Side-chain substitutions in a minibinder against a Desulfonatronum nucleotidyltransferase domain

The binder covers a mixed aromatic and acidic surface on a nucleotidyltransferase domain-containing protein from Desulfonatronum. At one end an aspartate precedes an exposed proline and phenylalanine, in the middle a strand presents a histidine, and at the other end aspartates flank a tyrosine.

Target sequence: MERESDGCRLKLLKPEVVRIVDEYTRILRKNNIPVFSLYLFGSHAKGAALGQSDIDLAVFWDQDEIDGYDEDVRLIQLTRSMDACIEPHSFSRRDFEHPDPFVQEIIATGARLA

Starting binder, 75 residues: MVEEVREALRELIARREYREEAIRILDEAIRNGLSVLEALERIKYMLALAGDPDARRAYFKVGLLLKLVKRELRQ

In silico complex, binder last:
Amino acid sequence: MERESDGCRLKLLKPEVVRIVDEYTRILRKNNIPVFSLYLFGSHAKGAALGQSDIDLAVFWDQDEIDGYDEDVRLIQLTRSMDACIEPHSFSRRDFEHPDPFVQEIIATGARLA
Amino acid sequence: MVEEVREALRELIARREYREEAIRILDEAIRNGLSVLEALERIKYMLALAGDPDARRAYFKVGLLLKLVKRELRQ
């Protein structure tokens, strides 16, 4: 339960969204996706989402560089077994360590899930 | 490839100000002998700095275009 402290971001997440992202995280591990870090961002991270809104996930792969396209295809394919609209976005470990302004915002304001 | 990228930027970036700036960045980069990949990285960074909702939507779309071009040039 206590992956992060009880901050405002965790309190803004609907239990349904938490269950969905926990299941997706399990699927990523089961499929040996090398995840360095995982962030929920966008409207769901801020508690402003409507029920059918996409769940935006920033997936930081545990690789210094990635092409990104094949990675996104793999992540999207893994959403097929879920009845949820997950939108994964692949980033490299270097993108986490040397973030542009938008990745900085995701890390600063998003909900860290892994 | 440059012409395909230019057309994609016109279609992907809804806000005229960002679309025109993206085209300027692309054309300048190519004129100076830089790769399409380097141009797209510069466009993506410009959108990240802008930070408003239109820029953020364009950021992800340009990011996907960048990923596609990387894949095609690798193969």

The binder's third helix lies against target Asp100 and Pro101, while its fourth runs from target Phe102 past His89 to Asp67, Tyr69, Asp70 and Asp72. All structures and outcomes here are computed, and none is measured. Each variant is made from, and compared with, the best design so far, called the template.

1. With R56M/Y59M/F60Y, the complex is predicted to form less readily. In the template, binder Arg56 pairs with target Glu105, Tyr59 hydrogen-bonds to target Asp100, and Phe60 rests against target Phe41, His89 and Phe102. The methionines can reproduce neither polar interaction, but the variant cannot be placed reliably, and no single substitution can be blamed.

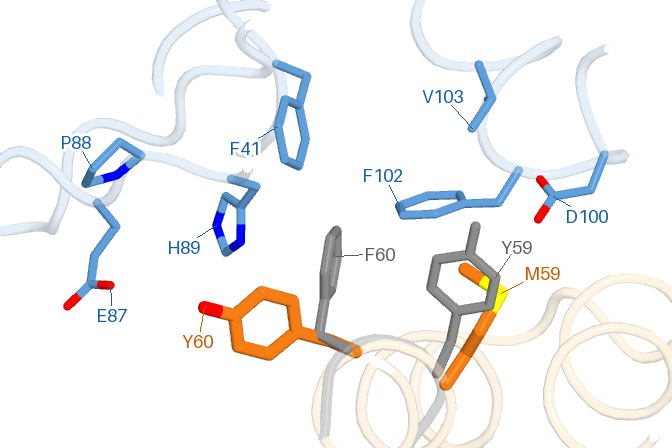
F60Y and Y59M overlaid on the template pose near target His89, Asp100 and Phe102, with old side chains gray, new ones orange and target residues blue. These views use one predicted model apiece and draw its polar contacts as dashes; a bond that most other predictions lack is treated as absent in the text.

2. For the A48K/L49Y/Y59M variant, predicted affinity falls. Binder Ala48 and Leu49 both touch target Pro101, where larger side chains might crowd the interface, and the Tyr59 hydroxyl is again removed. No dependable pose is available to separate these explanations.

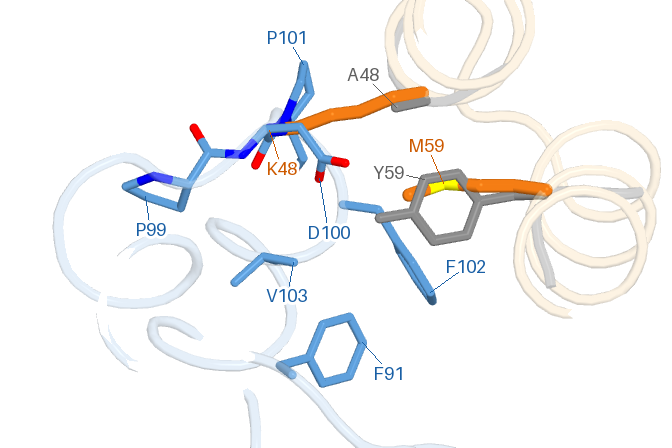
Y59M and A48K overlaid on the template pose beside target Asp100, Pro101 and Phe102.

3. F60W/K70L is expected to yield a weaker binder. Tryptophan enlarges the ring lying against target His89 and Phe102, while leucine removes a positive charge that grazes target Ile66 and Asp67. Either could be costly, but the variant's placement is uncertain.

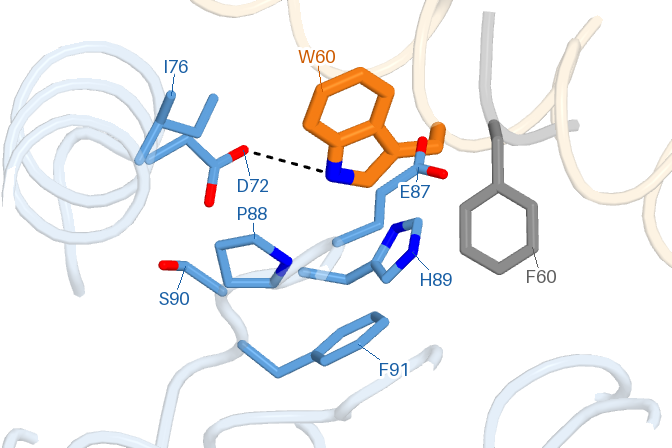
F60W near target Glu87, His89 and Phe91.

4. Against the template, Y59I likely loses on binding. Binder Tyr59 lies against target Asp100 and Phe102 and hydrogen-bonds to the aspartate; with isoleucine, no reliable pose emerges. This isolated substitution suggests that hydrophobicity alone cannot replace the ring and its hydroxyl.

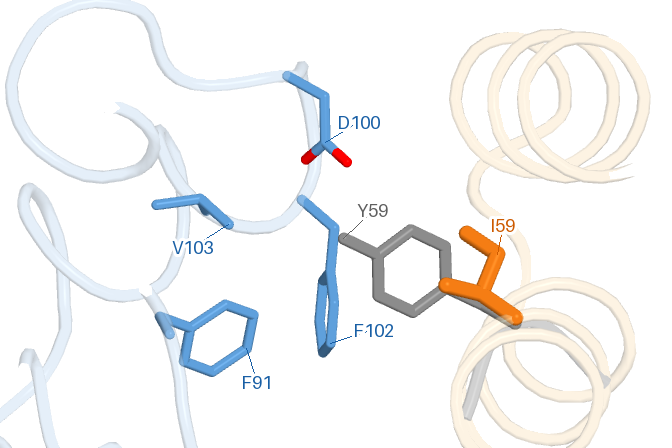
Y59I overlaid on the template pose near target Asp100 and Phe102.

5. All told, the Y59V/K67L variant is predicted to bind more weakly. Binder Lys67 reaches past target Gly68 and Tyr69 to form a salt bridge with Asp72 and a hydrogen bond with the Ser90 backbone. Leucine can make neither bond, although the loss of Tyr59 might suffice to explain the result. The binding mode is unresolved.

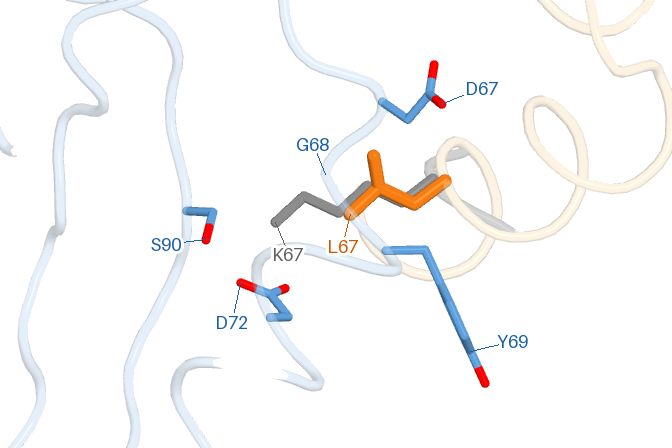
K67L overlaid on the template pose among target Tyr69, Asp72 and Ser90.

6. The L49K/L64M variant is set against the template, and its computed binding is superior. Binder Leu64 only brushes target Asp72, whereas Met64 settles against target Tyr69, a plausible partner for its flexible, sulfur-bearing chain. Lys49 keeps little of the leucine's contact with target Pro101, though its charge may suit the acidic surface. The contributions cannot be separated, and both substitutions enter the template.

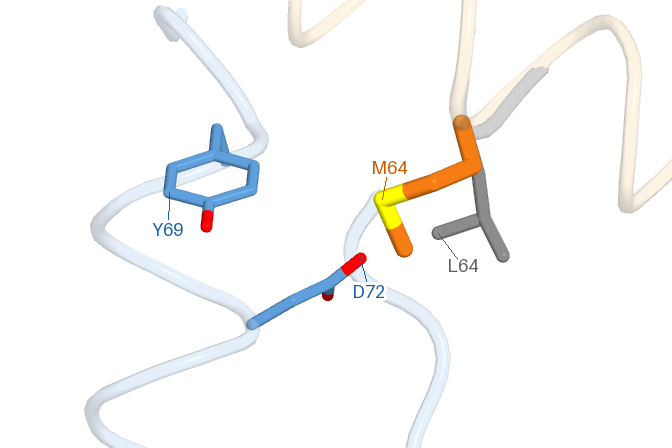
L64M beside target Tyr69 and Asp72.

7. With Y59K/R71F, the complex is predicted to form far less readily. Binder Arg71 lies along target Tyr69 and pairs with Asp70; phenylalanine would place an uncharged ring beside that carboxylate. Lys59 could in principle pair with target Asp100, but it lacks the tyrosine's ring, and no trustworthy pose shows such a pairing.

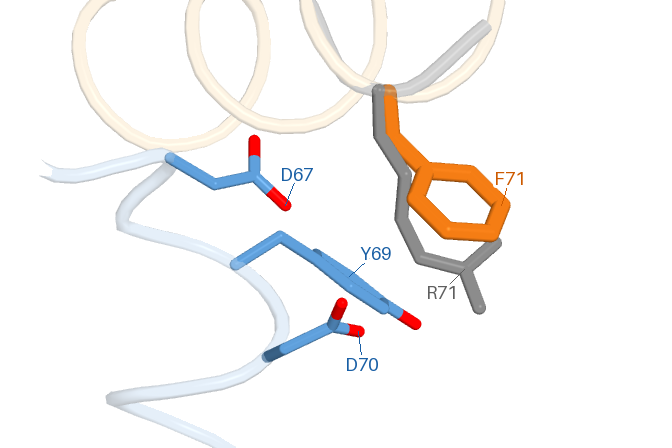
R71F overlaid on the template pose near target Asp67, Tyr69 and Asp70.

8. For the K67S variant, predicted affinity rises. The binder gives up the lysine's bonds to target Asp72 and Ser90, and the short serine instead hydrogen-bonds to both the side chain and the backbone of target Asp67. These local bonds appear to more than repay the lost salt bridge. Ser67 is carried forward.

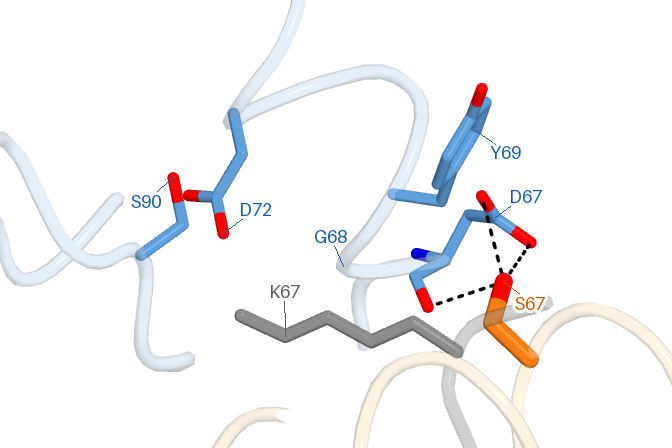
K67S among target Asp67, Tyr69, Asp72 and Ser90.

9. F60I is expected to leave a much weaker binder. In this template, binder Phe60 contacts target His89 and Phe102, and with isoleucine the complex has no well-defined arrangement. The smaller, branched side chain may fill that space less well in this background.

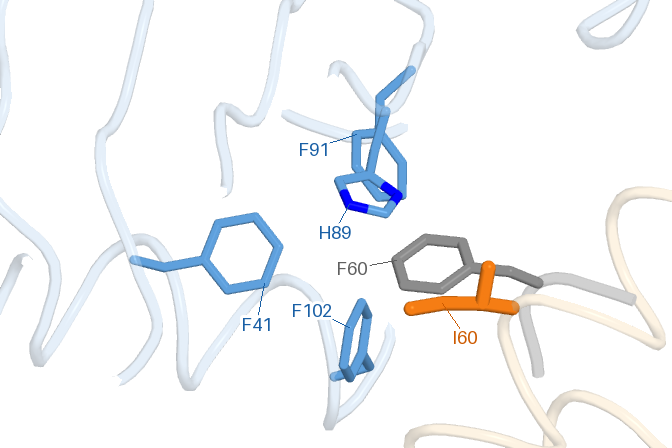
F60I near target Phe41, His89 and Phe102.

10. Against the template, L26Y/F60I/S67K likely wins on binding. Binder Ile60 now keeps the phenylalanine's contacts with target His89 and Phe102. Lys67 exchanges the serine's bonds to target Asp67 for its earlier bonds to Asp72 and Ser90, while binder Met64 leaves target Tyr69. Position 26, in the binder's second helix, has no persistent target contact before or after. The contacts do not explain the gain, since F60I alone is unfavorable and S67K reverses a favorable step; the effects evidently depend on context. All three substitutions are retained.

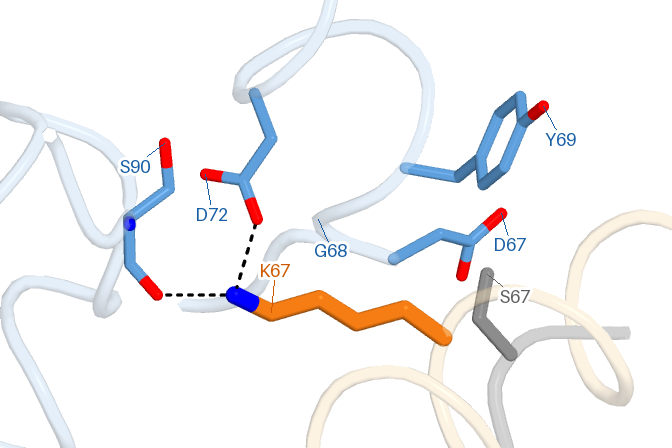
S67K among target Asp67, Tyr69, Asp72 and Ser90.

11. Overall, the Y59I/K67Y/R74H variant is predicted to bind much more weakly. It removes the binder side chains that bond to target Asp100, Asp72 and Asp67, respectively. Tyrosine and a mostly neutral histidine are probably poor replacements for cations facing aspartates, though Y59I is already unfavorable alone in the starting design. No credible pose is obtained.

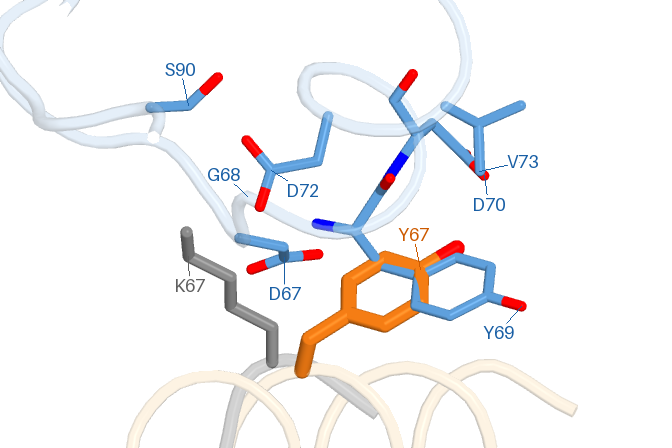
K67Y overlaid on the template pose near target Tyr69, Asp72 and Ser90.

12. The computed binding of the Y45E/K67M/K70R variant is markedly inferior to the template's. Binder Tyr45 covers target Asp100 and Pro101, so glutamate may introduce repulsion. Methionine cannot keep the salt bridge to target Asp72, whereas Arg70 preserves the charge beside target Asp67. The new contacts cannot be assigned with confidence.

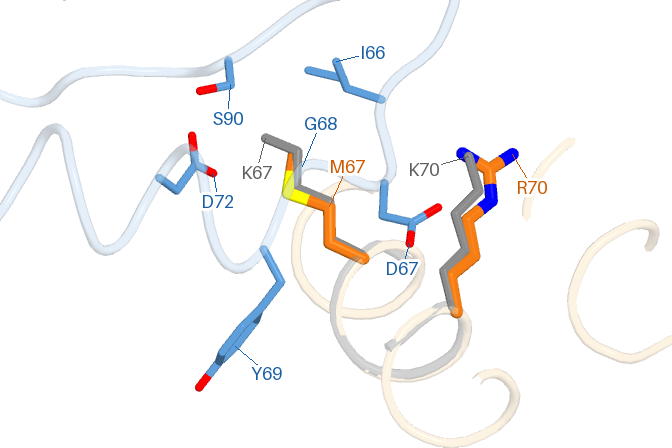
K67M and K70R overlaid on the template pose near target Ile66, Asp67 and Asp72.

13. If the binder undergoes R74F, the complex is expected to form much less readily. Binder Arg74 makes a salt bridge with target Asp67, while Phe74 finds no lasting partner. The pose shifts, and binder Tyr45 and Lys67 no longer nestle against target Asp100 and Asp72, respectively. This peripheral ion pair therefore seems to help position the whole binder.

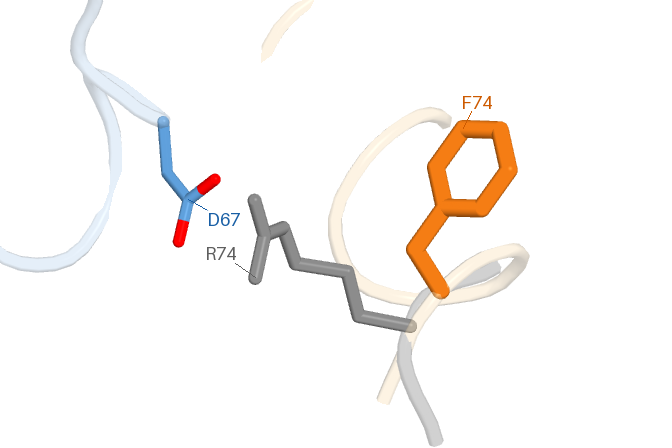
R74F beside target Asp67.

14. For the Y45R/Y59E variant, predicted affinity falls sharply. Both binder tyrosines bordering target Asp100 are lost, along with their ring contacts to target Pro101 and Phe102. Arginine could complement the aspartate, but glutamate would put a like charge where a hydrogen-bond donor stood. These remain inferences, as the pose is undetermined.

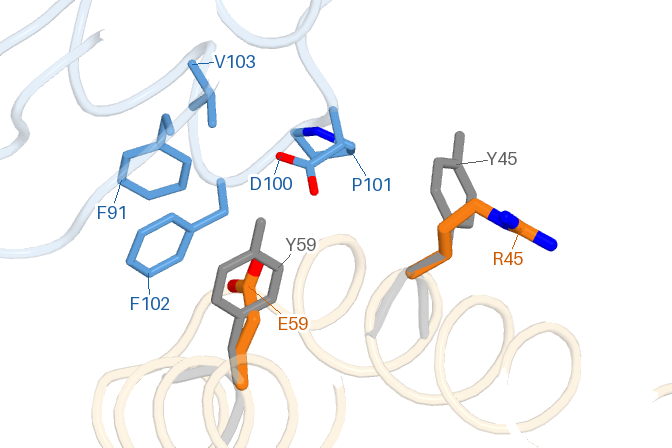
Y59E and Y45R overlaid on the template pose near target Asp100, Pro101 and Phe102.

15. R56F/K67R is predicted to produce a far weaker binder. Binder Arg56 here rests against target Phe102, which might seem to welcome another ring, and arginine at 67 preserves the charge facing target Asp72. Nevertheless, the variant does not dock convincingly. The bulkier guanidinium may fit the lysine's site poorly, or the charge at 56 may matter.

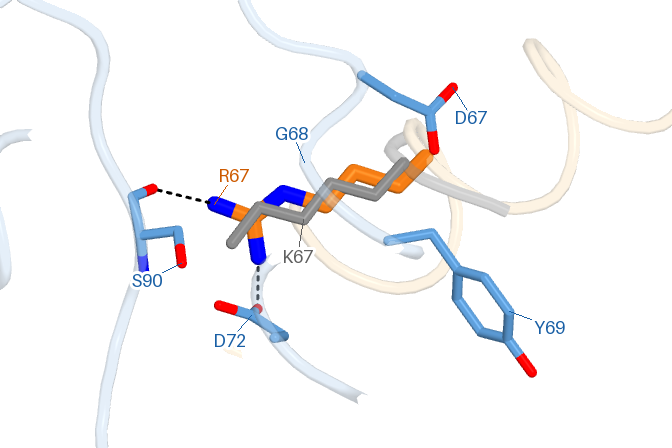
K67R among target Tyr69, Asp72 and Ser90.

16. Against the template, Y59L/M64Q/K70N likely loses heavily on binding. Binder Met64 by now only skims target Glu87, while Lys70 lies against target Asp67 and Tyr59 still bonds to Asp100. The variant's own contacts are uncertain. Loss of the tyrosine is a plausible cause, although the other substitutions may contribute.

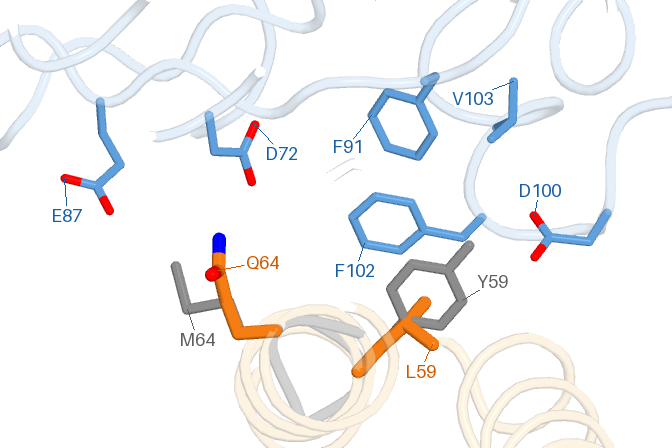
Y59L and M64Q overlaid on the template pose near target Glu87, Asp100 and Phe102.

The best design is variant 10, which differs from the start by L26Y/L49K/F60I/L64M. Its predicted binding is far stronger than that of the starting design, and its interface is modelled with confidence.

Final sequence: MVEEVREALRELIARREYREEAIRIYDEAIRNGLSVLEALERIKYMLAKAGDPDARRAYIKVGMLLKLVKRELRQ

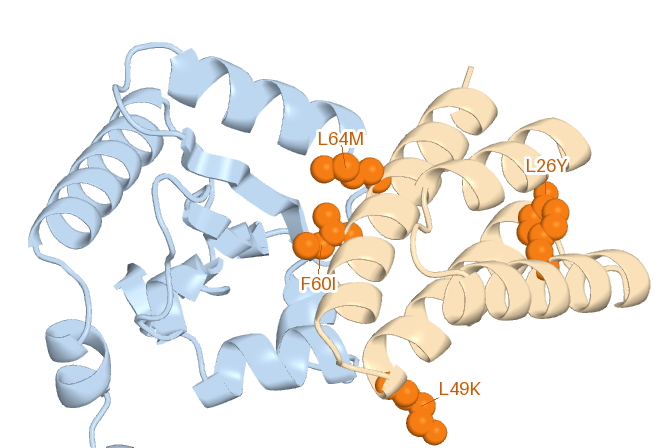
The final complex, with the target pale blue, the binder pale orange and side chains that differ from the start shown as orange spheres.

At the target's Asp100, Pro101 and Phe102 patch, the predictions favor tyrosine at binder position 59, offering both a ring and a hydrogen-bond donor. Every variant replacing it fares worse, although only Y59I is examined alone. Binder Tyr45, Ala48 and Arg56 complete this patch, but are altered only in combination. Against target His89 and Phe102, position 60 takes a hydrophobic side chain, with the choice between phenylalanine and isoleucine depending on the rest of the binder.

At the acidic end, the predictions favor cations and hydrogen-bond donors: binder Arg74 and Lys70 beside target Asp67, and Arg71 paired with Asp70, while binder Leu68 covers target Tyr69. Position 67 works either as lysine reaching target Asp72 and Ser90 or, in one background, as serine bonding to Asp67. The predictions argue against removing Tyr59, against exchanging the aspartates' partners for nonpolar residues, most clearly at 74, and against assuming that a substitution behaves alike in every template.